Engineer: The target is a response regulator from the Rhizobium/Agrobacterium group, possibly a single domain of it: MLPAFFNGMPNAHEPPVRVLLAEDDFLIRLDHAGSIRALGWDVIEVSSADEGIELLRHGVRFDLVVTDLNMPGRYKGTDLARMVRDTADLTKVVIVSAENPPDHQLYDLFLNKPVWDIGPPLLEIMKKAMHGG

The starting minibinder is: MKREIYFFHDGKLFSGEIEQVDDDTFEATAADSEGNERRFRIPAASIPPSKTGFGLAHPFAERID

Predicted structure:
């Protein structure tokens, strides 16, 4: 049995999932980040693909990237997703957007806005990733 | 207790550590991409809980050095 699931203390054998959340709408970003933190995970919030790309270029590692497609700036969510695919093959990409899904190779899960609670679908995709090995 | 932090301030990415110095305040020591280290004061209300010290992108940071 995995000790973290029976231990009342934070998981020493299964560190929290580290999430990059890219969403330009402040209230949507606040809501999604809150749901992610409620899973016991850690999150960096950015308001653009440009900021997300800069974090990746700085060498910051994530287990999961959650991004909108259409955000202000030089780059779009597809550019961020592409960079994750090119540089971090173990990192899962979830796209949350009101637009049509992009090339399916860019993401592991697509969620059509509006999303009532982003937590359960994110938990599901990461459970598959952790057991898929 | 020091926590890892990454945040944007004045359009620059800073990376470093943050520590709560009183009930209402965190202080951060963080460097930009060129290695220029700076000190910041960040209101505790701006800091969401974190189990690993993973940082914020846009805190209400005030440079103090």
């Amino acid at each position: 049995m995995l000790p973290a699931f029976f231990n009342g203390m934070p998981n020493a054998h299964e560190p929290p999932v580290r999430v990059l959340l890219a969403e330009d709408d402040f209230l949507i970003r606040l809501d999604h980040a809150g749901s992610i933190r409620a899973l016991g995970w850690d999150v960096i919030e950015v308001s653009s693909a440009d900021e997300g790309i800069e974090l990746l270029r700085h060498g910051v590692r994530f287990d999961l990237v959650v991004t909108d497609l259409n955000m202000p700036g030089r780059y779009k969510g597809t550019d961020l997703a592409r960079m994750v695919r090119d540089t971090a093959d173990l990192t899962k990409v979830v796209i949350v957007s009101a637009e049509n899904p992009p090339d399916h190779q860019l993401y592991d899960l697509f969620l059509n806005k509006p999303v009532w609670d982003i937590g359960p679908p994110l938990l599901e995709i990461m459970k598959k990733a952790m057991h898929g090995g | 207790m020091k926590r890892e932090i990454y945040f944007f301030h004045d359009g620059k990415l800073f990376s470093g550590e943050i520590e709560q110095v009183d009930d209402d305040t965190f202080e951060a020591t963080a460097a930009d991409s060129e290695g220029n280290e700076r000190r910041f004061r960040i209101p505790a209300a701006s800091i969401p809980p974190s189990k690993t010290g993973f940082g914020l992108a846009h805190p209400f940071a005030e440079r103090i050095d």

Analyst: All structures and binding outcomes here come from computation, and none has been measured.

Engineer: Binder Phe8, on the first strand, rests against the target's helical Glu51, Glu54 and Leu55. What does Phe8→Gln do?

Analyst: Predicted binding is much weaker, and no reliable pose emerges. Glutamine probably cannot cover Leu55 and the glutamates' carbon stems as a ring does.

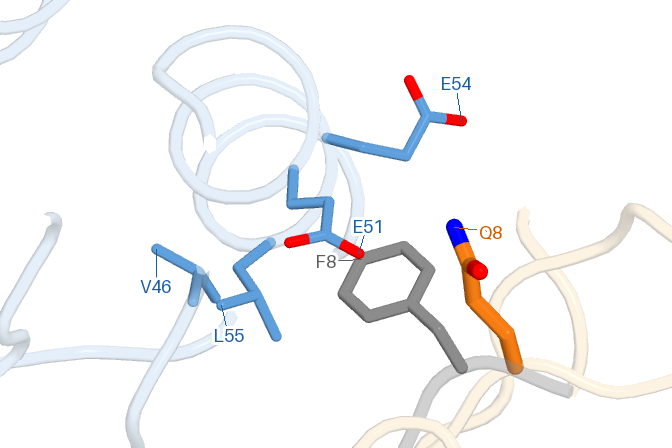
Phe8→Gln beside target Glu51, Glu54 and Leu55, with the old side chain gray, the new one orange and target residues blue. Dashes in these pictures mark polar contacts in a single prediction; the text follows the consensus of the predictions, so the two can differ.

Engineer: And Phe8→Tyr/Pro48→Gln? Pro48 lies in a loop against target Arg37.

Analyst: That mutant ranks far worse, with its placement uncertain. An added hydroxyl or a looser loop could be responsible.

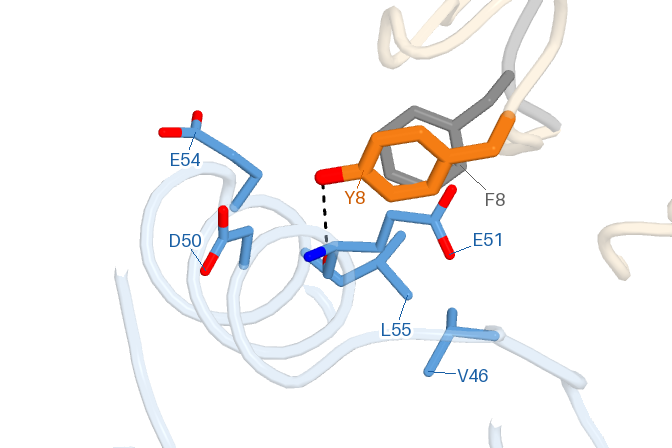
Phe8→Tyr near target Glu51, Glu54 and Leu55.

Engineer: What about Pro48→Val/Phe54→Val? Binder Phe54, on the sixth strand, spans target Arg18, Asp42, Val43, Ile44, Val60 and Phe62.

Analyst: It is a poorer predicted binder. Val48 still meets Arg37 and binder Lys51 gains target Pro16, but Val54 has no lasting contact. Neither replacement can be blamed individually.

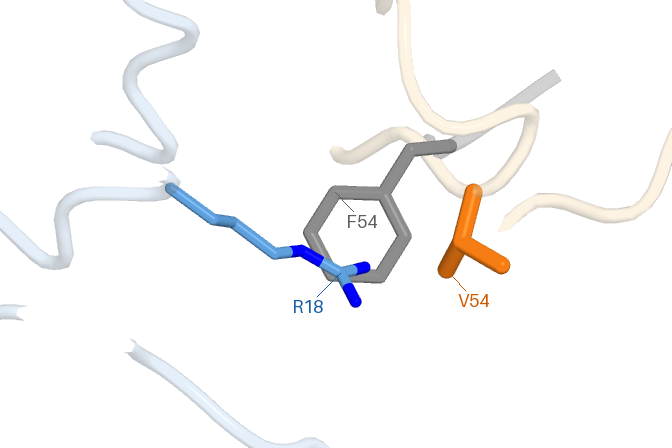
Phe54→Val near target Arg18, with the old binder laid onto the new pose.

Engineer: On the first strand, Glu4 forms a salt bridge with target Arg18, and Tyr6 covers target Ile44, Leu55 and Val60. How does Glu4→His/Tyr6→Ser fare?

Analyst: It is expected to reduce affinity sharply, leaving no trustworthy pose. Losing the charge pair, the hydrophobic cover or both may explain that.

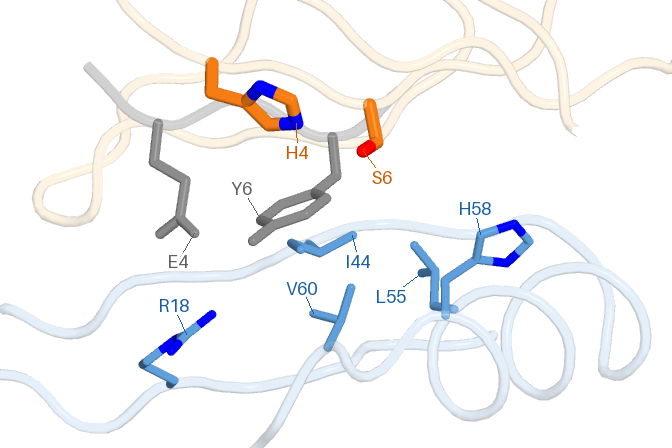
Glu4→His/Tyr6→Ser with target Arg18, Ile44, Leu55 and Val60.

Engineer: Phe8 has those target glutamates beside it. What happens with Phe8→Lys?

Analyst: The mutant is predicted to bind worse, and its pose is unresolved. An opposite charge apparently cannot make up for the ring.

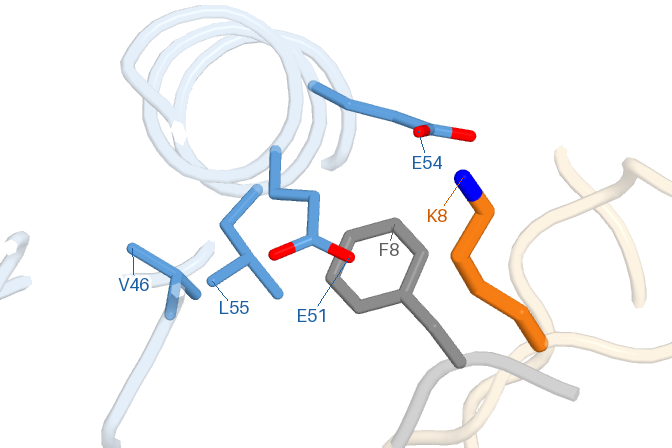
Phe8→Lys near target Glu51, Glu54 and Leu55.

Engineer: And Pro48→Glu/Ala57→Leu? Pro48 meets target Arg37, while Ala57, also in a loop, touches target Glu45 and Val46.

Analyst: This ranks worse. Glu48 lies against Arg37 without a salt bridge, and Leu57 additionally reaches target Arg29 and Ser47. The broader contact doesn't explain the decline.

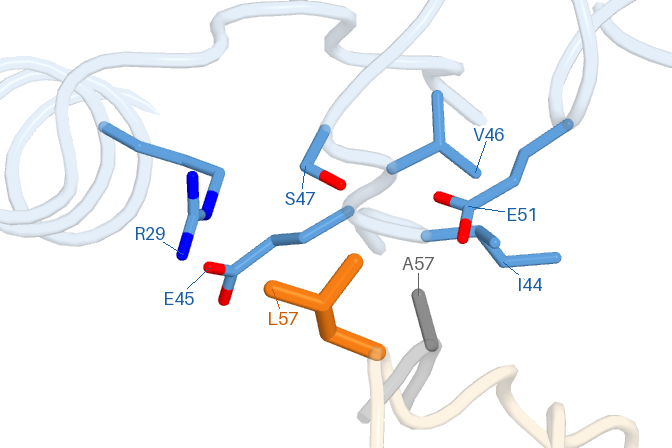
Ala57→Leu among target Arg29, Glu45, Val46 and Ser47.

Engineer: What does Phe54→Trp do to the broad contact around target Ile44?

Analyst: Predicted binding is essentially unchanged. Tryptophan only grazes Ile44, so phenylalanine's packing seems to matter less than its extent suggests.

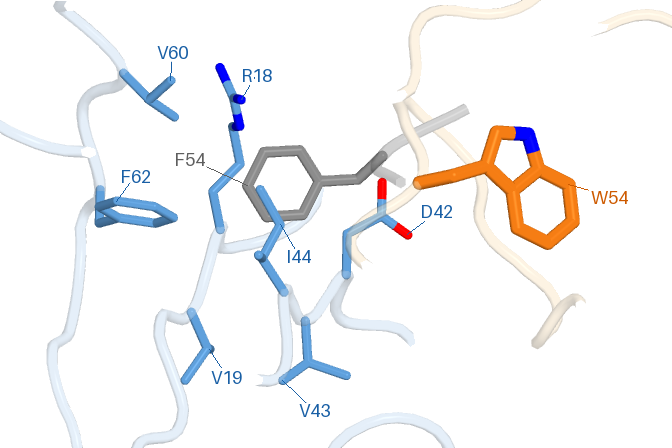
Phe54→Trp near target Arg18, Ile44 and Phe62.

Engineer: Leu13, on the binder's second strand, leans on target Glu54, Leu55 and His58. How about Leu13→Ser?

Analyst: Predicted binding is weaker, with no dependable pose. Serine is probably too short and polar to cover that helix surface.

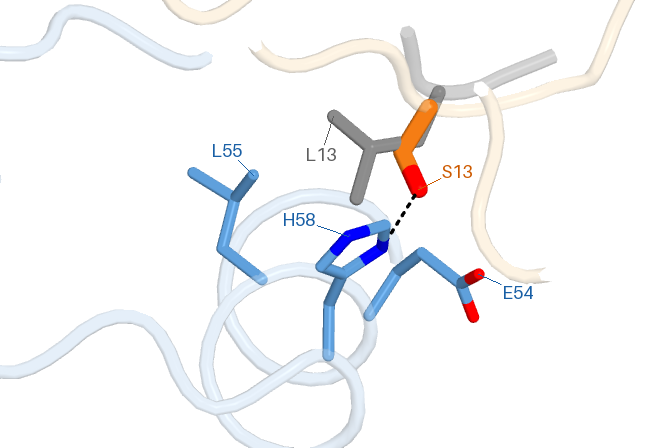
Leu13→Ser facing target Glu54, Leu55 and His58.

Engineer: And Leu13→Val/Thr52→Ala? Thr52, in a loop, touches target Pro16 and hydrogen-bonds to target Asp42.

Analyst: It is predicted to bind worse and cannot be placed reliably. Valine has less reach and alanine lacks the hydroxyl, and either could matter.

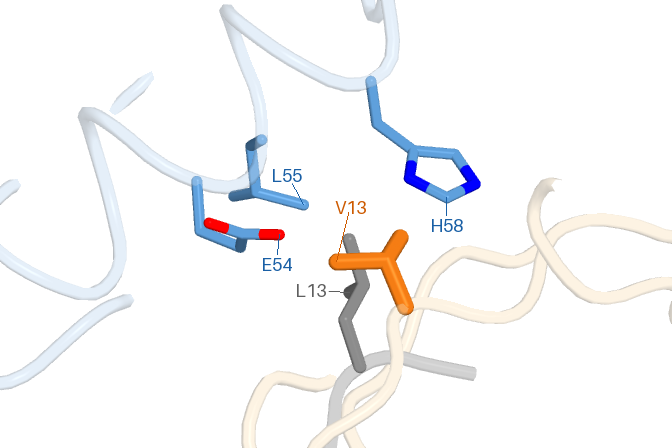
Leu13→Val facing target Glu54, Leu55 and His58.

Engineer: What of Phe54→Leu/Leu56→Met? Phe54 covers the Ile44 patch, and Leu56, on the same strand, skims target Arg37.

Analyst: The pair ranks about level with the current lead, still the starting design. Leu54 contacts target Asp42 and Ile44, and Met56 brushes target Glu45. The ring again looks dispensable.

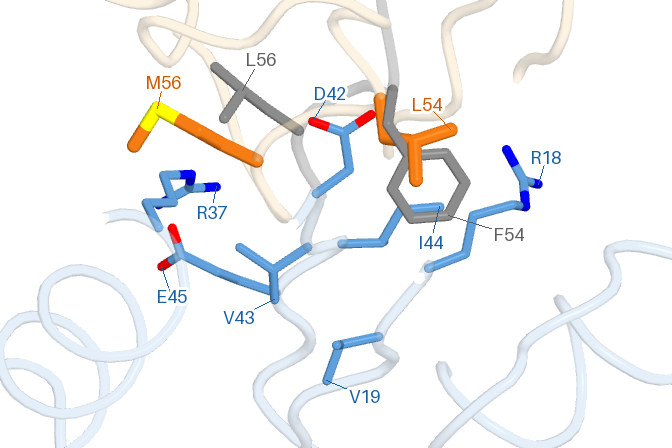
Phe54→Leu/Leu56→Met near target Arg37, Asp42, Ile44 and Glu45.

Engineer: Back at target Glu51, Glu54 and Leu55, what does Phe8→Asp do?

Analyst: A large drop in affinity is expected, and the pose is uncertain. Aspartate removes the ring and probably repels the glutamates too.

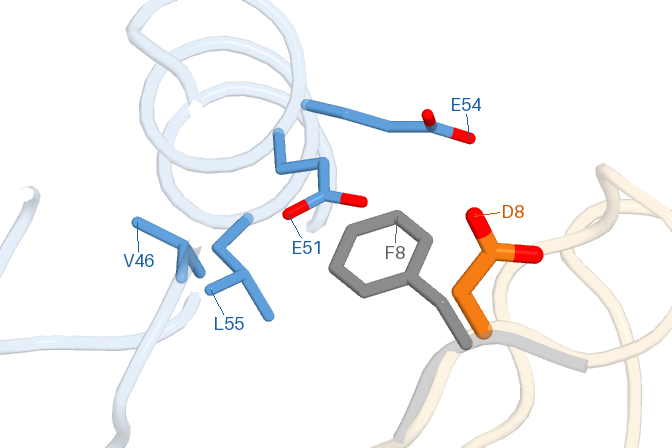
Phe8→Asp near target Glu51, Glu54 and Leu55, with the mutant laid onto the earlier design's pose.

Engineer: How about Ile47→Val/Phe54→Val? Ile47, in a loop, has no persistent target contact, unlike Phe54 around Ile44.

Analyst: This is expected to enhance affinity and becomes the current lead. Val47 stays off the target, and Val54 only brushes target Arg37, Val43 and Ile44. Binder Lys51 gains target Pro16, and Thr52 hydrogen-bonds to target Arg18. The loop may settle differently, but Val54 ranked worse alongside Val48, so its effect may depend on its neighbours.

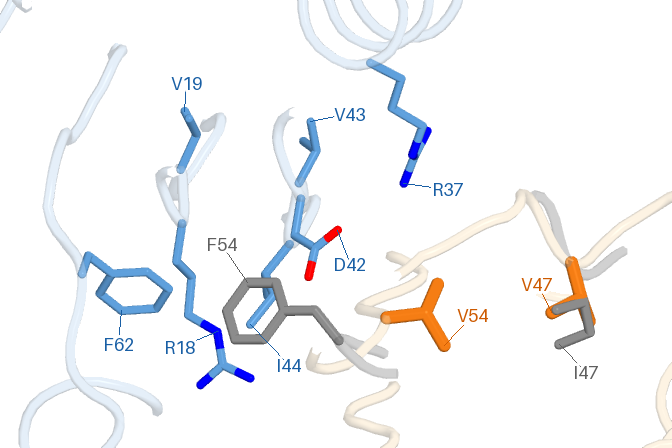
Ile47→Val/Phe54→Val near target Arg18, Arg37, Val43 and Ile44.

Engineer: From that lead, what about Pro48→Glu/Ala57→His? Pro48 meets target Arg37, while Ala57 touches target Val46 and pairs backbones with target Glu45.

Analyst: It is a much poorer predicted binder, with no settled pose. Histidine might crowd the backbone pairing, though every mutant lacking Pro48 has also ranked worse.

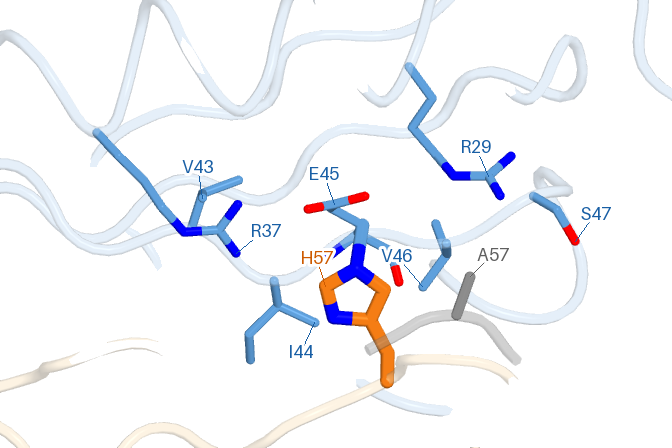
Ala57→His near target Glu45, Val46 and Ser47.

Engineer: And Ser50→His/Gly55→Met? Ser50 now grazes target Asp42, and Gly55 makes a backbone hydrogen bond with target Glu45.

Analyst: Predicted binding weakens. His50 still grazes Asp42, while Met55 lies on target Ile44 without that backbone bond. Binder Thr52 loses its bond to Arg18, and binder Gly53 its bond to Asp42. Added bulk may push the strands apart.

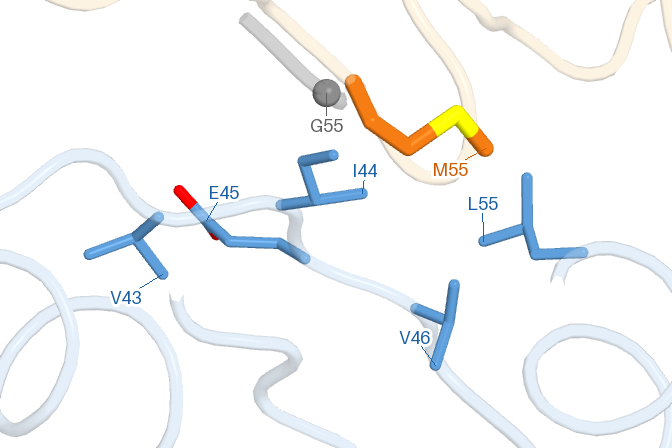
Gly55→Met beside target Val43, Ile44 and Glu45.

Engineer: What about Ser50→Glu/Val54→Phe? Both touch the target lightly, Ser50 at Asp42 and Val54 at Arg37, Val43 and Ile44.

Analyst: The mutant ranks worse. Phe54 regains most of its packing and binder Tyr6 reaches target His58, but Glu50 holds no contact. Lys51 loses target Pro16 and Asp42, and Thr52 its Arg18 bond. The ring, or an acid near Asp42, may displace the loop.

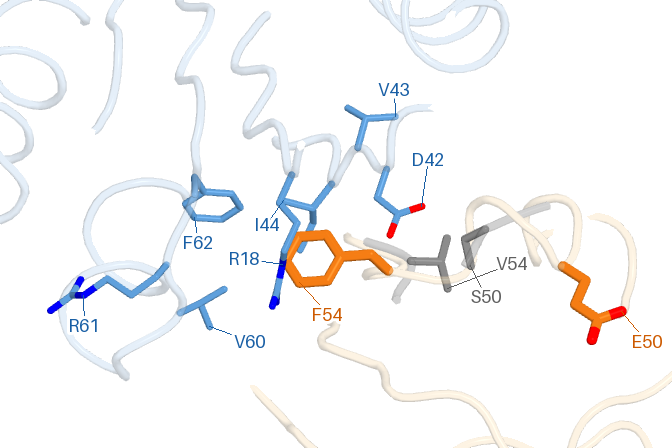
Ser50→Glu/Val54→Phe near target Arg18, Asp42, Ile44 and Phe62.

Engineer: Glu4 has its salt bridge to target Arg18. What does Glu4→Asp do?

Analyst: It is predicted to bind far better and becomes the current lead. Asp4 keeps the same bridge, so the contacts don't explain the gain. A shorter side chain might hold the charge in place with less freedom to lose.

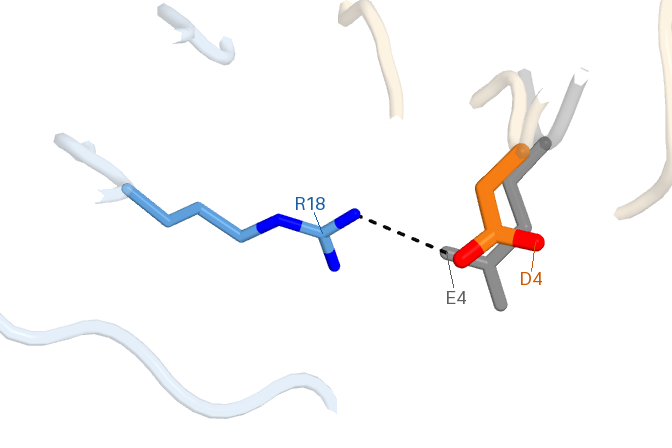
Glu4→Asp beside target Arg18.

Engineer: And Lys51→Phe/Val54→Lys? Lys51 rests on target Pro16 and bonds through its backbone to target Asp42, while Val54 skims target Arg37, Val43 and Ile44.

Analyst: Predicted binding is far weaker, without a credible pose. Phenylalanine may disturb the loop, or lysine may suit the hydrophobic patch near the arginines poorly.

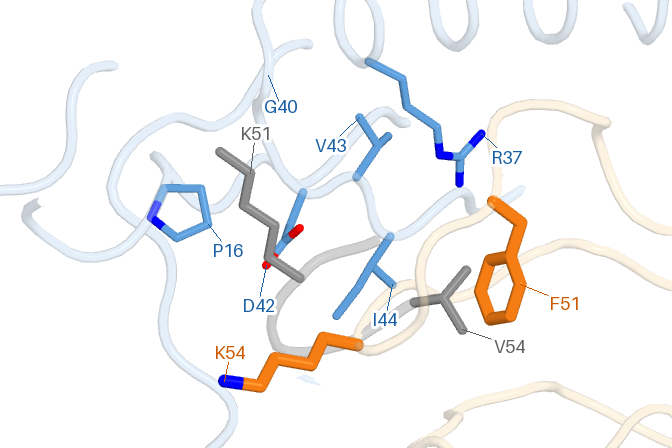
Lys51→Phe/Val54→Lys near target Pro16, Arg37, Asp42 and Ile44.

Engineer: Which design is best overall?

Analyst: Glu4→Asp/Ile47→Val/Phe54→Val ranks far better than the start, with a confidently modelled interface. Its sequence is: MKRDIYFFHDGKLFSGEIEQVDDDTFEATAADSEGNERRFRIPAASVPPSKTGVGLAHPFAERID

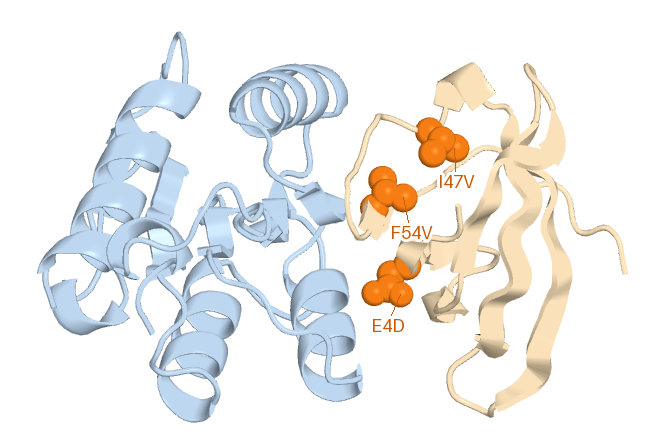
The final complex, with the target pale blue, the binder pale orange and the changed side chains as orange spheres.

Engineer: What does this target want from a binder?

Analyst: The predictions favor a short acid, Asp4, against target Arg18, and large hydrophobic or aromatic side chains along the target helix and the neighbouring Ile44. Binder Tyr6 covers Ile44, Leu55 and Val60, Phe8 meets Glu51, and Leu13 covers Glu54, Leu55 and His58.

They also favor close backbone contact, with binder Gly53, Gly55 and Ala57 hydrogen-bonding along the target strand from Asp42 to Glu45. Thr52 links to target Arg18 and Asp42, Lys51 rests on Pro16, and Pro48 meets Arg37. The binder's own His58 bonds to target Ser47 and Glu51. Position 54 accepts several hydrophobic side chains, with valine favored alongside Val47.

The predictions argue against polar or charged residues at binder position 8 and serine at 13. Replacing Pro48 or adding bulk at 55 or 57 also looks unfavorable, though that evidence comes only from paired replacements.